Q: A proline sits in the short tail of the target, the phosphocarrier protein HPr from Arthrobacter, just beyond its last helix. The binder is a nanobody, numbered sequentially along its chain.

The target sequence is: MYTRKATIAASVGLHARPAAVFVRAVNKTGLPITLAKAGLAPVDGRSLLEVMSADFACGCEVEIAVAAGSHDDSHVRRAIDQLAQLLLTDLTDPA

The starting binder, our first baseline, is: QVQLVESGGGLVQPGRSLRLSCAASGYTVDKYIRAWYRQAPGKQRELVASIFVDGTADYADSVKGRFTISRDNGKNTVYLQMNSLKPEDTAVYYCNVLFMDYWGQGTQVTVSS

The predicted pose of the binder on its target:
């Protein structure tokens, strides 16, 4: 199972517009992406409500994965790497 | 509003090189993931290369080893160095901010003997 960790750079964390930007990117991948804090159950990265309710703060380390079991192909790995890199941005829409 | 302008396309023989540029204006994009896509006639647009905020790059398998994405944040510009060009590289090349819906007009690259 391929997973990747990233530290959230957005100053407000995954709340409000940064959360919407990230969740939109997750949904564009078409994959059942999950987000987890260390030691806590994963939340559905496709759900804005779950992402905001998990309270991923600025500086929080998040583990990005695809839900259970089957996704070790290069497409999945590329999508996870791209989402991890997106968390390192300030998650603003340029326009 | 971000405006993205691609340039550097042209007609070249197989085996030659071209360097594409994508200048951004209206907003600084150095904190965003920049990408090149291409679309050949009758085909869907495909991701060719990305450059991440930390400067690492990712490539489609069809161009690995031949294409290099780079950036100059001082000029708000990304580049695509295309070496060892093949006829199958013929397409309109677009730059984009990854996961965003900001597209330029594209620049035509034609590789023909």
């Amino acid at each position: 199972m391929y997973t990747r960790k990233a530290t959230i750079a957005a100053s407000v964390g995954l709340h409000a517009r940064p959360a919407a930007v990230f969740v939109r990117a997750v949904n564009k991948t078409g994959l059942p992406i999950t987000l987890a804090k260390a030691g806590l159950a994963p939340v559905d990265g496709r759900s804005l409500l779950e992402v905001m309710s998990a309270d991923f703060a600025c500086g929080c380390e998040v583990e990005i994965a695809v839900a259970a079991g089957s996704h070790d192909d290069s497409h999945v790995r590329r999508a996870i790497d791209q989402l991890a890199q997106l968390l390192l941005t300030d998650l603003t829409d340029p326009a | 509003q971000v405006q993205l302008v691609e340039s550097g396309g042209g007609l070249v023989q197989p085996g030659r090189s071209l360097r594409l540029s994508c200048a951004a204006s209206g907003y600084t994009v150095d904190k965003y993931i920049r990408a090149w896509y291409r679309q050949a006639p009758g085909k869907q647009r495909e991701l060719v290369a990305s450059i991440f905020v930390d400067g690492t790059a990712d490539y489609a398998d069809s161009v690995k080893g031949r294409f290099t994405i780079s950036r100059d944040n001082g000029k708000n510009t990304v580049y695509l160095q295309m070496n060892s060009l093949k006829p199958e590289d013929t397409a309109v090349y677009y730059c984009n901010v990854l996961f965003m819906d900001y597209w330029g007009q594209g620049t035509q690259v034609t590789v023909s003997s």

Where do they meet?

A: Binder CDR1 and CDR3 gather around that proline, target P94. CDR2 lies along the helix bearing target Q82 and Q85, and binder F99 sits between that helix and the one bearing target A25. All structures and changes in binding here are computed, not measured.

Q: Take S to G at position 50 in CDR2, where the serine grazes target Q82. Is it correct that this design is predicted to outperform the baseline?

A: Incorrect; it underperforms, and no reliable pose emerges. So faint a contact hardly explains that, though glycine may make the strand too flexible.

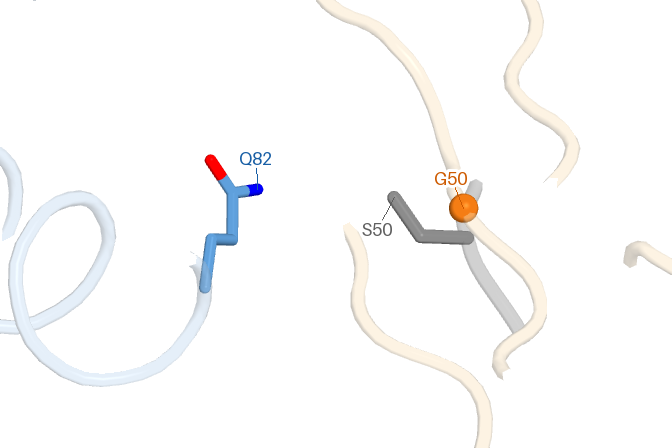
S to G at position 50 beside target Q82, with the old side chain gray, the new orange and target residues blue. Dashes in these pictures mark polar contacts in a single prediction; the text goes by what most predictions agree on, which may be fewer bonds.

Q: Next is F to Y at position 52 in CDR2, whose ring rests against target Q82 and Q85. Should this design bind worse?

A: No, it is predicted to bind far better and becomes the baseline. Tyrosine keeps both neighbours, while binder V2 and V29 gain contacts with target P94 and binder Y102 loses a hydrogen bond to target A95. A ring with a polar tip may suit the glutamines, although the hydroxyl shows no hydrogen bond of its own.

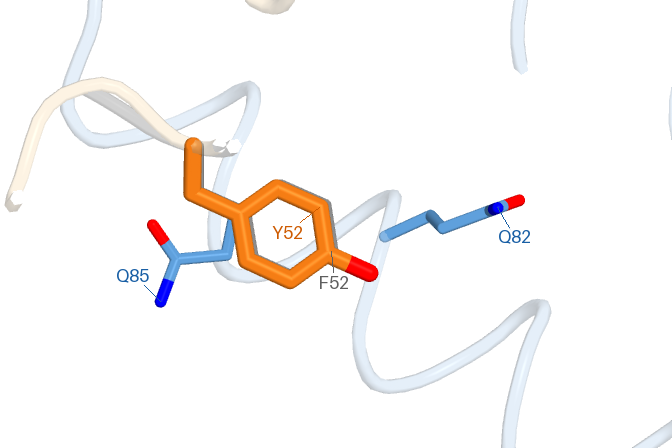
F to Y at position 52, with target Q82 and Q85.

Q: T56 in CDR2 only brushes target Q85. In the model, does T to R at position 56 tighten or loosen the complex?

A: It loosens it. The arginine lands near target R4, and the like charges may carry some cost here.

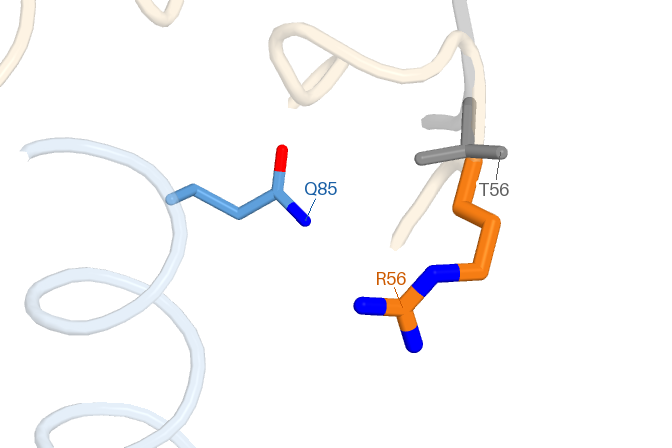
T to R at position 56, with target Q85.

Q: D54 in CDR2 hydrogen-bonds to target Q85. Is D to S at position 54 predicted to outperform the baseline?

A: No, it underperforms by a wide margin. Serine makes no lasting contact, and the binder's hold on target T92 and P94 also weakens. The longer, charged aspartate probably accepts the glutamine's hydrogen bond more readily, steadying the pose.

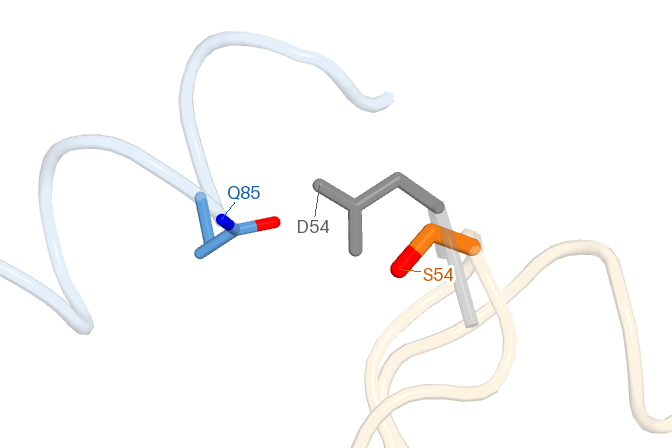
D to S at position 54, with target Q85.

Q: Y27 in CDR1 lies against target P94. Should we expect worse binding from Y to P at position 27?

A: Yes, worse than the baseline. Proline touches target P94 and A95, but binder V2, M100 and Y102 each lose a contact with the tail. The large ring may help organize those neighbours.

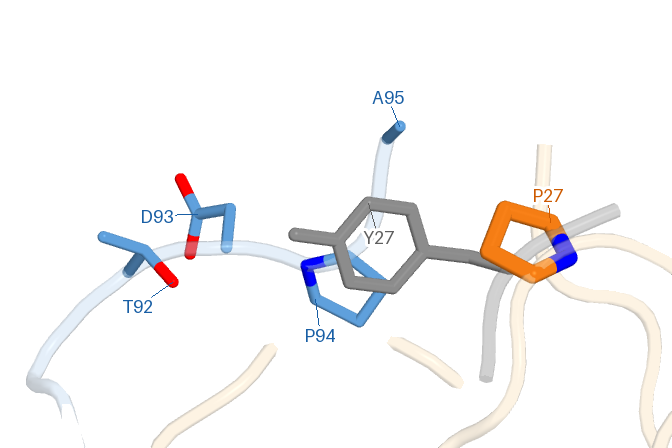
Y to P at position 27, with target T92 through A95.

Q: One design combines Y to H at position 52 with L to F at position 98 in CDR3. Both old residues touch target Q82, and Y52 also meets target Q85. Does the modelled complex tighten or loosen?

A: It loosens greatly, leaving no trustworthy pose. Histidine offers less surface and phenylalanine may crowd target Q82, but their effects cannot be separated.

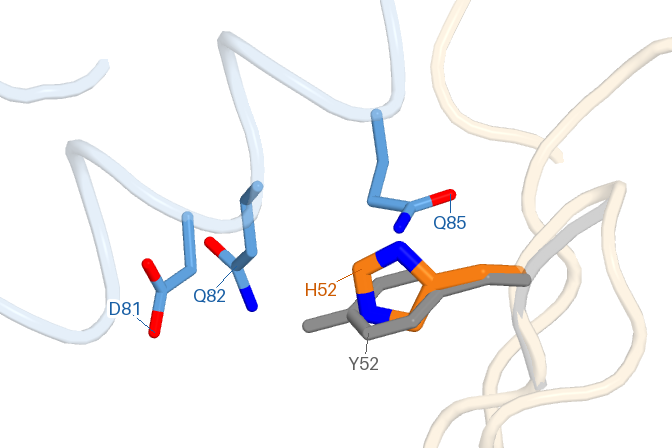
Y to H at position 52, overlaid on the earlier pose, with target D81, Q82 and Q85.

Q: M100 in CDR3 contacts target P94. Is it correct that M to Y at position 100 is predicted to outperform the baseline?

A: Correct, and it becomes the baseline. Tyrosine reaches target V21 and T92 as well as P94, and hydrogen-bonds to the T92 backbone. Some other tail contacts are traded away, but bridging helix and tail with a rigid ring plausibly outweighs that.

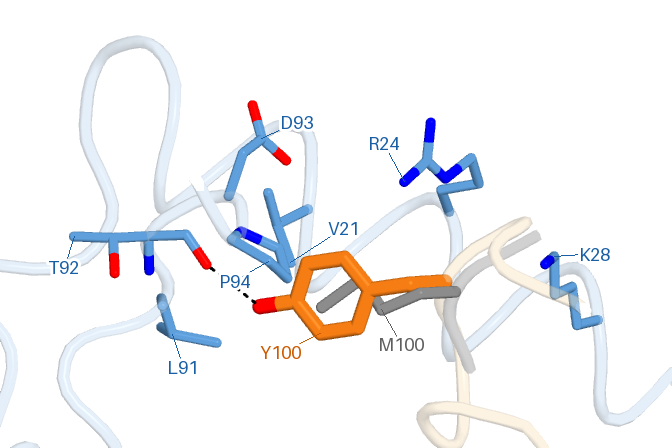
M to Y at position 100, with target residues including V21, T92 and P94.

Q: Y52 lies over target Q82 and Q85. Should Y to L at position 52 bind worse?

A: Yes, the prediction is worse. Leucine touches the same glutamines, and the neighbouring binder backbone even gains hydrogen bonds to target Q85. The contacts don't explain the drop; perhaps a flat, polar-tipped ring fits amide side chains better.

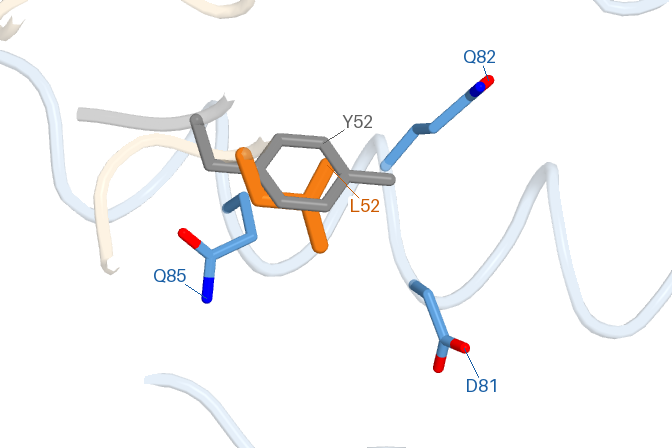
Y to L at position 52, with target D81, Q82 and Q85.

Q: Now take R to M at position 34 in CDR1 with V to I at position 53 in CDR2. R34 has no stable target contact, and V53 skims target Q85 and T89. What happens to the modelled complex?

A: It tightens, and both replacements enter the baseline. Isoleucine settles against target L88 and T89, M34 stays off the interface, and binder Y102 takes over from Y32 at target D93. Extra nonpolar contact at the helix end is a plausible reason, but neither replacement is tested alone.

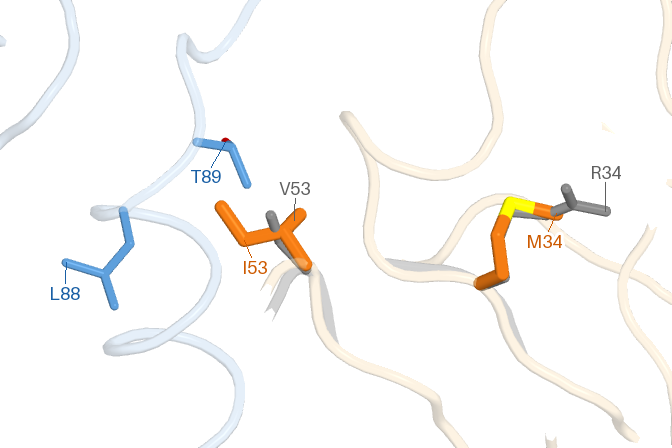
V to I at position 53 and R to M at position 34, with target L88 and T89.

Q: D30 in CDR1 makes no persistent contact. Is D to R at position 30 predicted to outperform the baseline?

A: No, performance is on par, and the baseline stays. Arginine finds no partner either, which probably explains why reversing the charge matters so little.

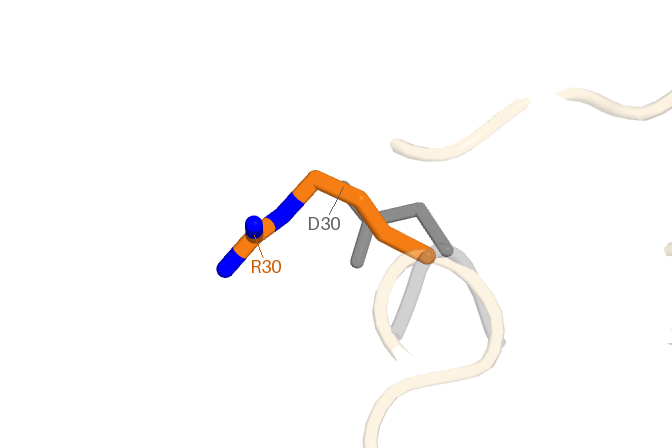
D to R at position 30, with no target residue close enough to draw.

Q: On this baseline, Y52 still meets target Q82 and Q85. Should Y to L at position 52 bind worse here?

A: Yes, it is again predicted to be worse. Leucine adds target D81, but binder I33 loses target L86, I53 loses target L88, and Y32 loses a hydrogen bond to target T92. Tyrosine may seat the surrounding loops better.

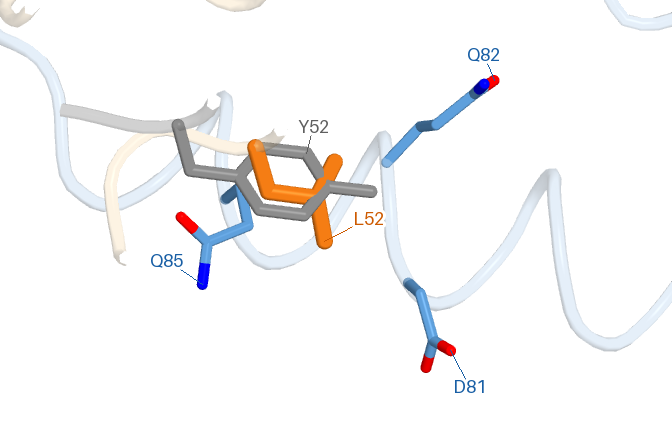
Y to L at position 52, with target D81, Q82 and Q85.

Q: Consider T to S at position 28 in CDR1 with T to R at position 56. Neither threonine now holds a target contact. Does the modelled complex tighten or loosen?

A: Neither; it is about unchanged, so the baseline stands. S28 touches nothing, and R56 again approaches target R4. New contacts from binder Y52 and I53 may compensate, so any charge penalty seems to depend on context.

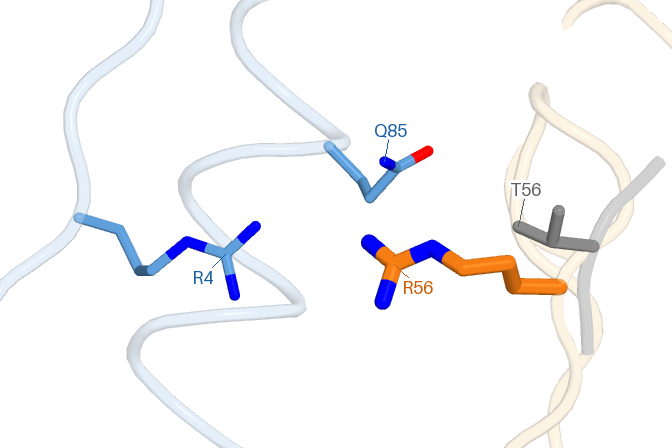
T to R at position 56, with target R4 and Q85.

Q: Binder Y32 and Y102 both flank target P94, hydrogen-bonding to target T92 and D93 respectively. Is Y to L at position 32 with Y to N at position 102 predicted to outperform the baseline?

A: No, it falls far short, and the pose shifts. L32 moves onto target Q82, Q85 and L86, N102 has no steady partner, and binder Y27 leaves target P94. Removing both tyrosines probably releases the tail, though each one's share is unknown.

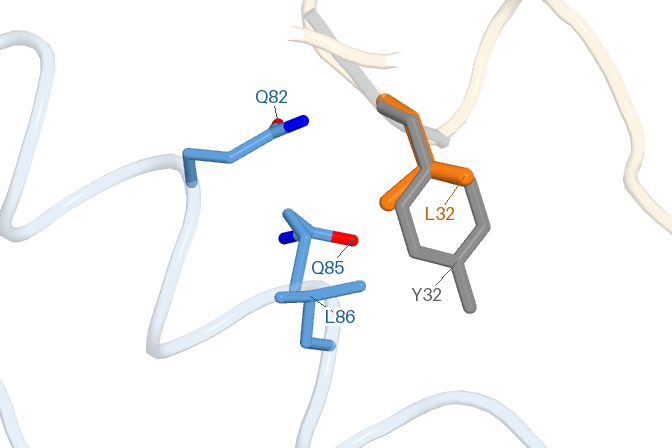
Y to L at position 32, with the old binder overlaid on the new pose, beside target Q82, Q85 and L86.

Q: Another design pairs I to F at position 33 in CDR1 with Y to F at position 100. I33 touches target Q85 and L86; Y100 touches target V21, T92 and P94. Should it bind worse?

A: Yes, far worse in the prediction. F33 trades target L86 for Q82. F100 keeps its packing but, lacking a hydroxyl, loses the hydrogen bond to the target T92 backbone. Binder F99 also loses its backbone bond to target K28. Either replacement could be responsible.

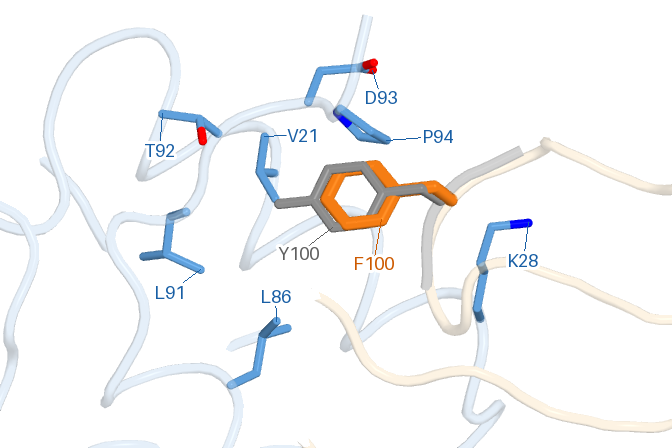
Y to F at position 100, with target residues including V21, T92 and P94.

Q: F99 in CDR3 nestles among target A25, Q82, L83 and L86, its backbone bonded to target K28. In the model, does F to W at position 99 tighten or loosen the complex?

A: It loosens it sharply. Tryptophan leans toward target K28 and T29, giving up L86 and the backbone bond, while binder I53 and Y102 lose contacts too. The larger ring probably fits poorly between the helices.

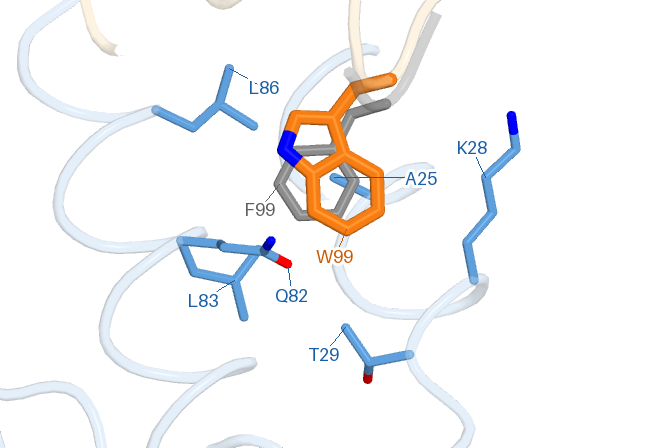
F to W at position 99, with target A25, K28, T29, Q82, L83 and L86.

Q: Y27 still rests on target P94. Is Y to H at position 27 predicted to outperform the baseline?

A: No, it underperforms. Histidine keeps that contact, but binder Y102 lets go of target D93. As with proline, a smaller ring seems to support the neighbouring tail contacts less well.

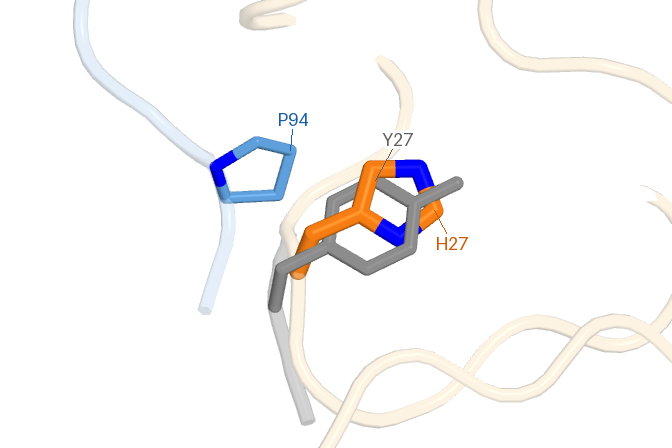
Y to H at position 27, with target P94.

Q: F99 fills the space by target A25, L83 and L86. Should F to I at position 99 bind worse?

A: Yes, it is predicted to be far worse, with no dependable pose. Isoleucine is nonpolar too, but shorter and branched. Together with tryptophan, this suggests a pocket that selects for phenylalanine's size and shape.

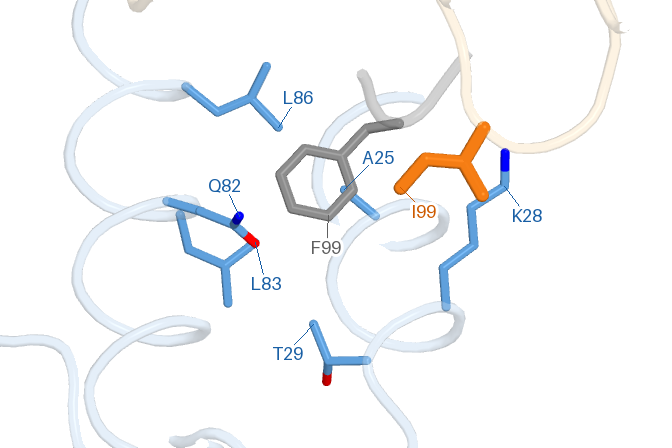
F to I at position 99, overlaid on the earlier pose, with target A25, K28, T29, Q82, L83 and L86.

Q: T28 has no lasting target contact. Does T to S at position 28 alone tighten or loosen the modelled complex?

A: Neither, and the baseline stays. Serine also makes no contact, so the missing methyl group seems immaterial.

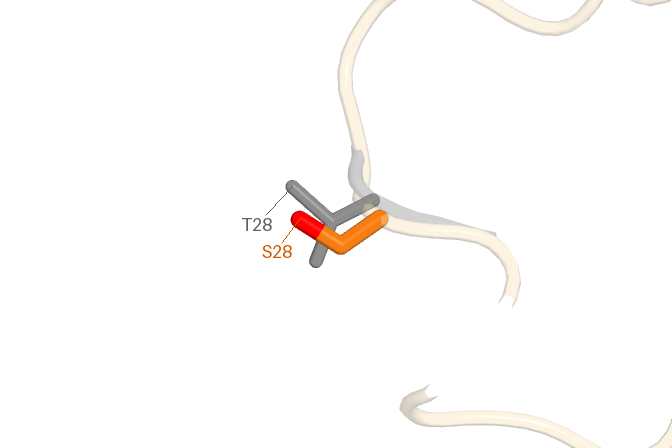
T to S at position 28, with no target residue close enough to draw.

Q: Which design is best overall?

A: The one carrying F to Y at position 52, M to Y at position 100, R to M at position 34 and V to I at position 53. It is predicted to bind far better than the start, with a confidently modelled interface.

Its sequence is: QVQLVESGGGLVQPGRSLRLSCAASGYTVDKYIMAWYRQAPGKQRELVASIYIDGTADYADSVKGRFTISRDNGKNTVYLQMNSLKPEDTAVYYCNVLFYDYWGQGTQVTVSS

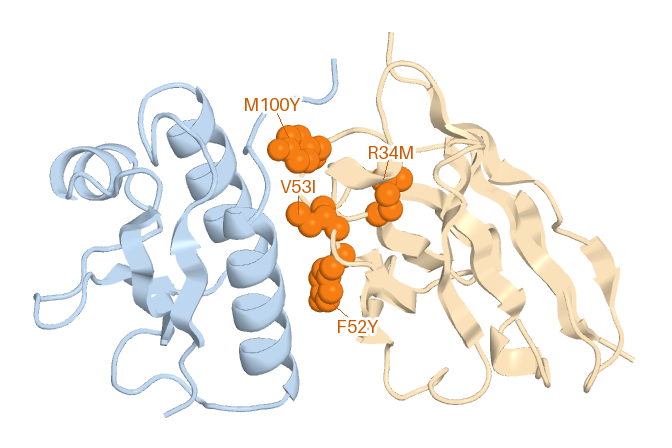
The final complex, with the target pale blue, the binder pale orange and the changed side chains as orange spheres.

Q: What does this target want from a binder?

A: The predictions favor phenylalanine at binder position 99, between the helices, and tyrosine at 52, over target Q82 and Q85. Around the tail they favor tyrosines at 27 and 100, and keeping the pair at 32 and 102, combining ring packing on target P94 with hydrogen bonds to T92 and D93. Aspartate is preferred over serine at 54, and serine over glycine at 50. Isoleucines at 33 and 53 meet target L86 and L88, though neither is tested alone.

The models disfavor resizing residue 99 or shrinking the interface tyrosines, and arginine at 56, near target R4, brings no predicted benefit. Binder positions 28 and 30, off the interface, tolerate the replacements tried.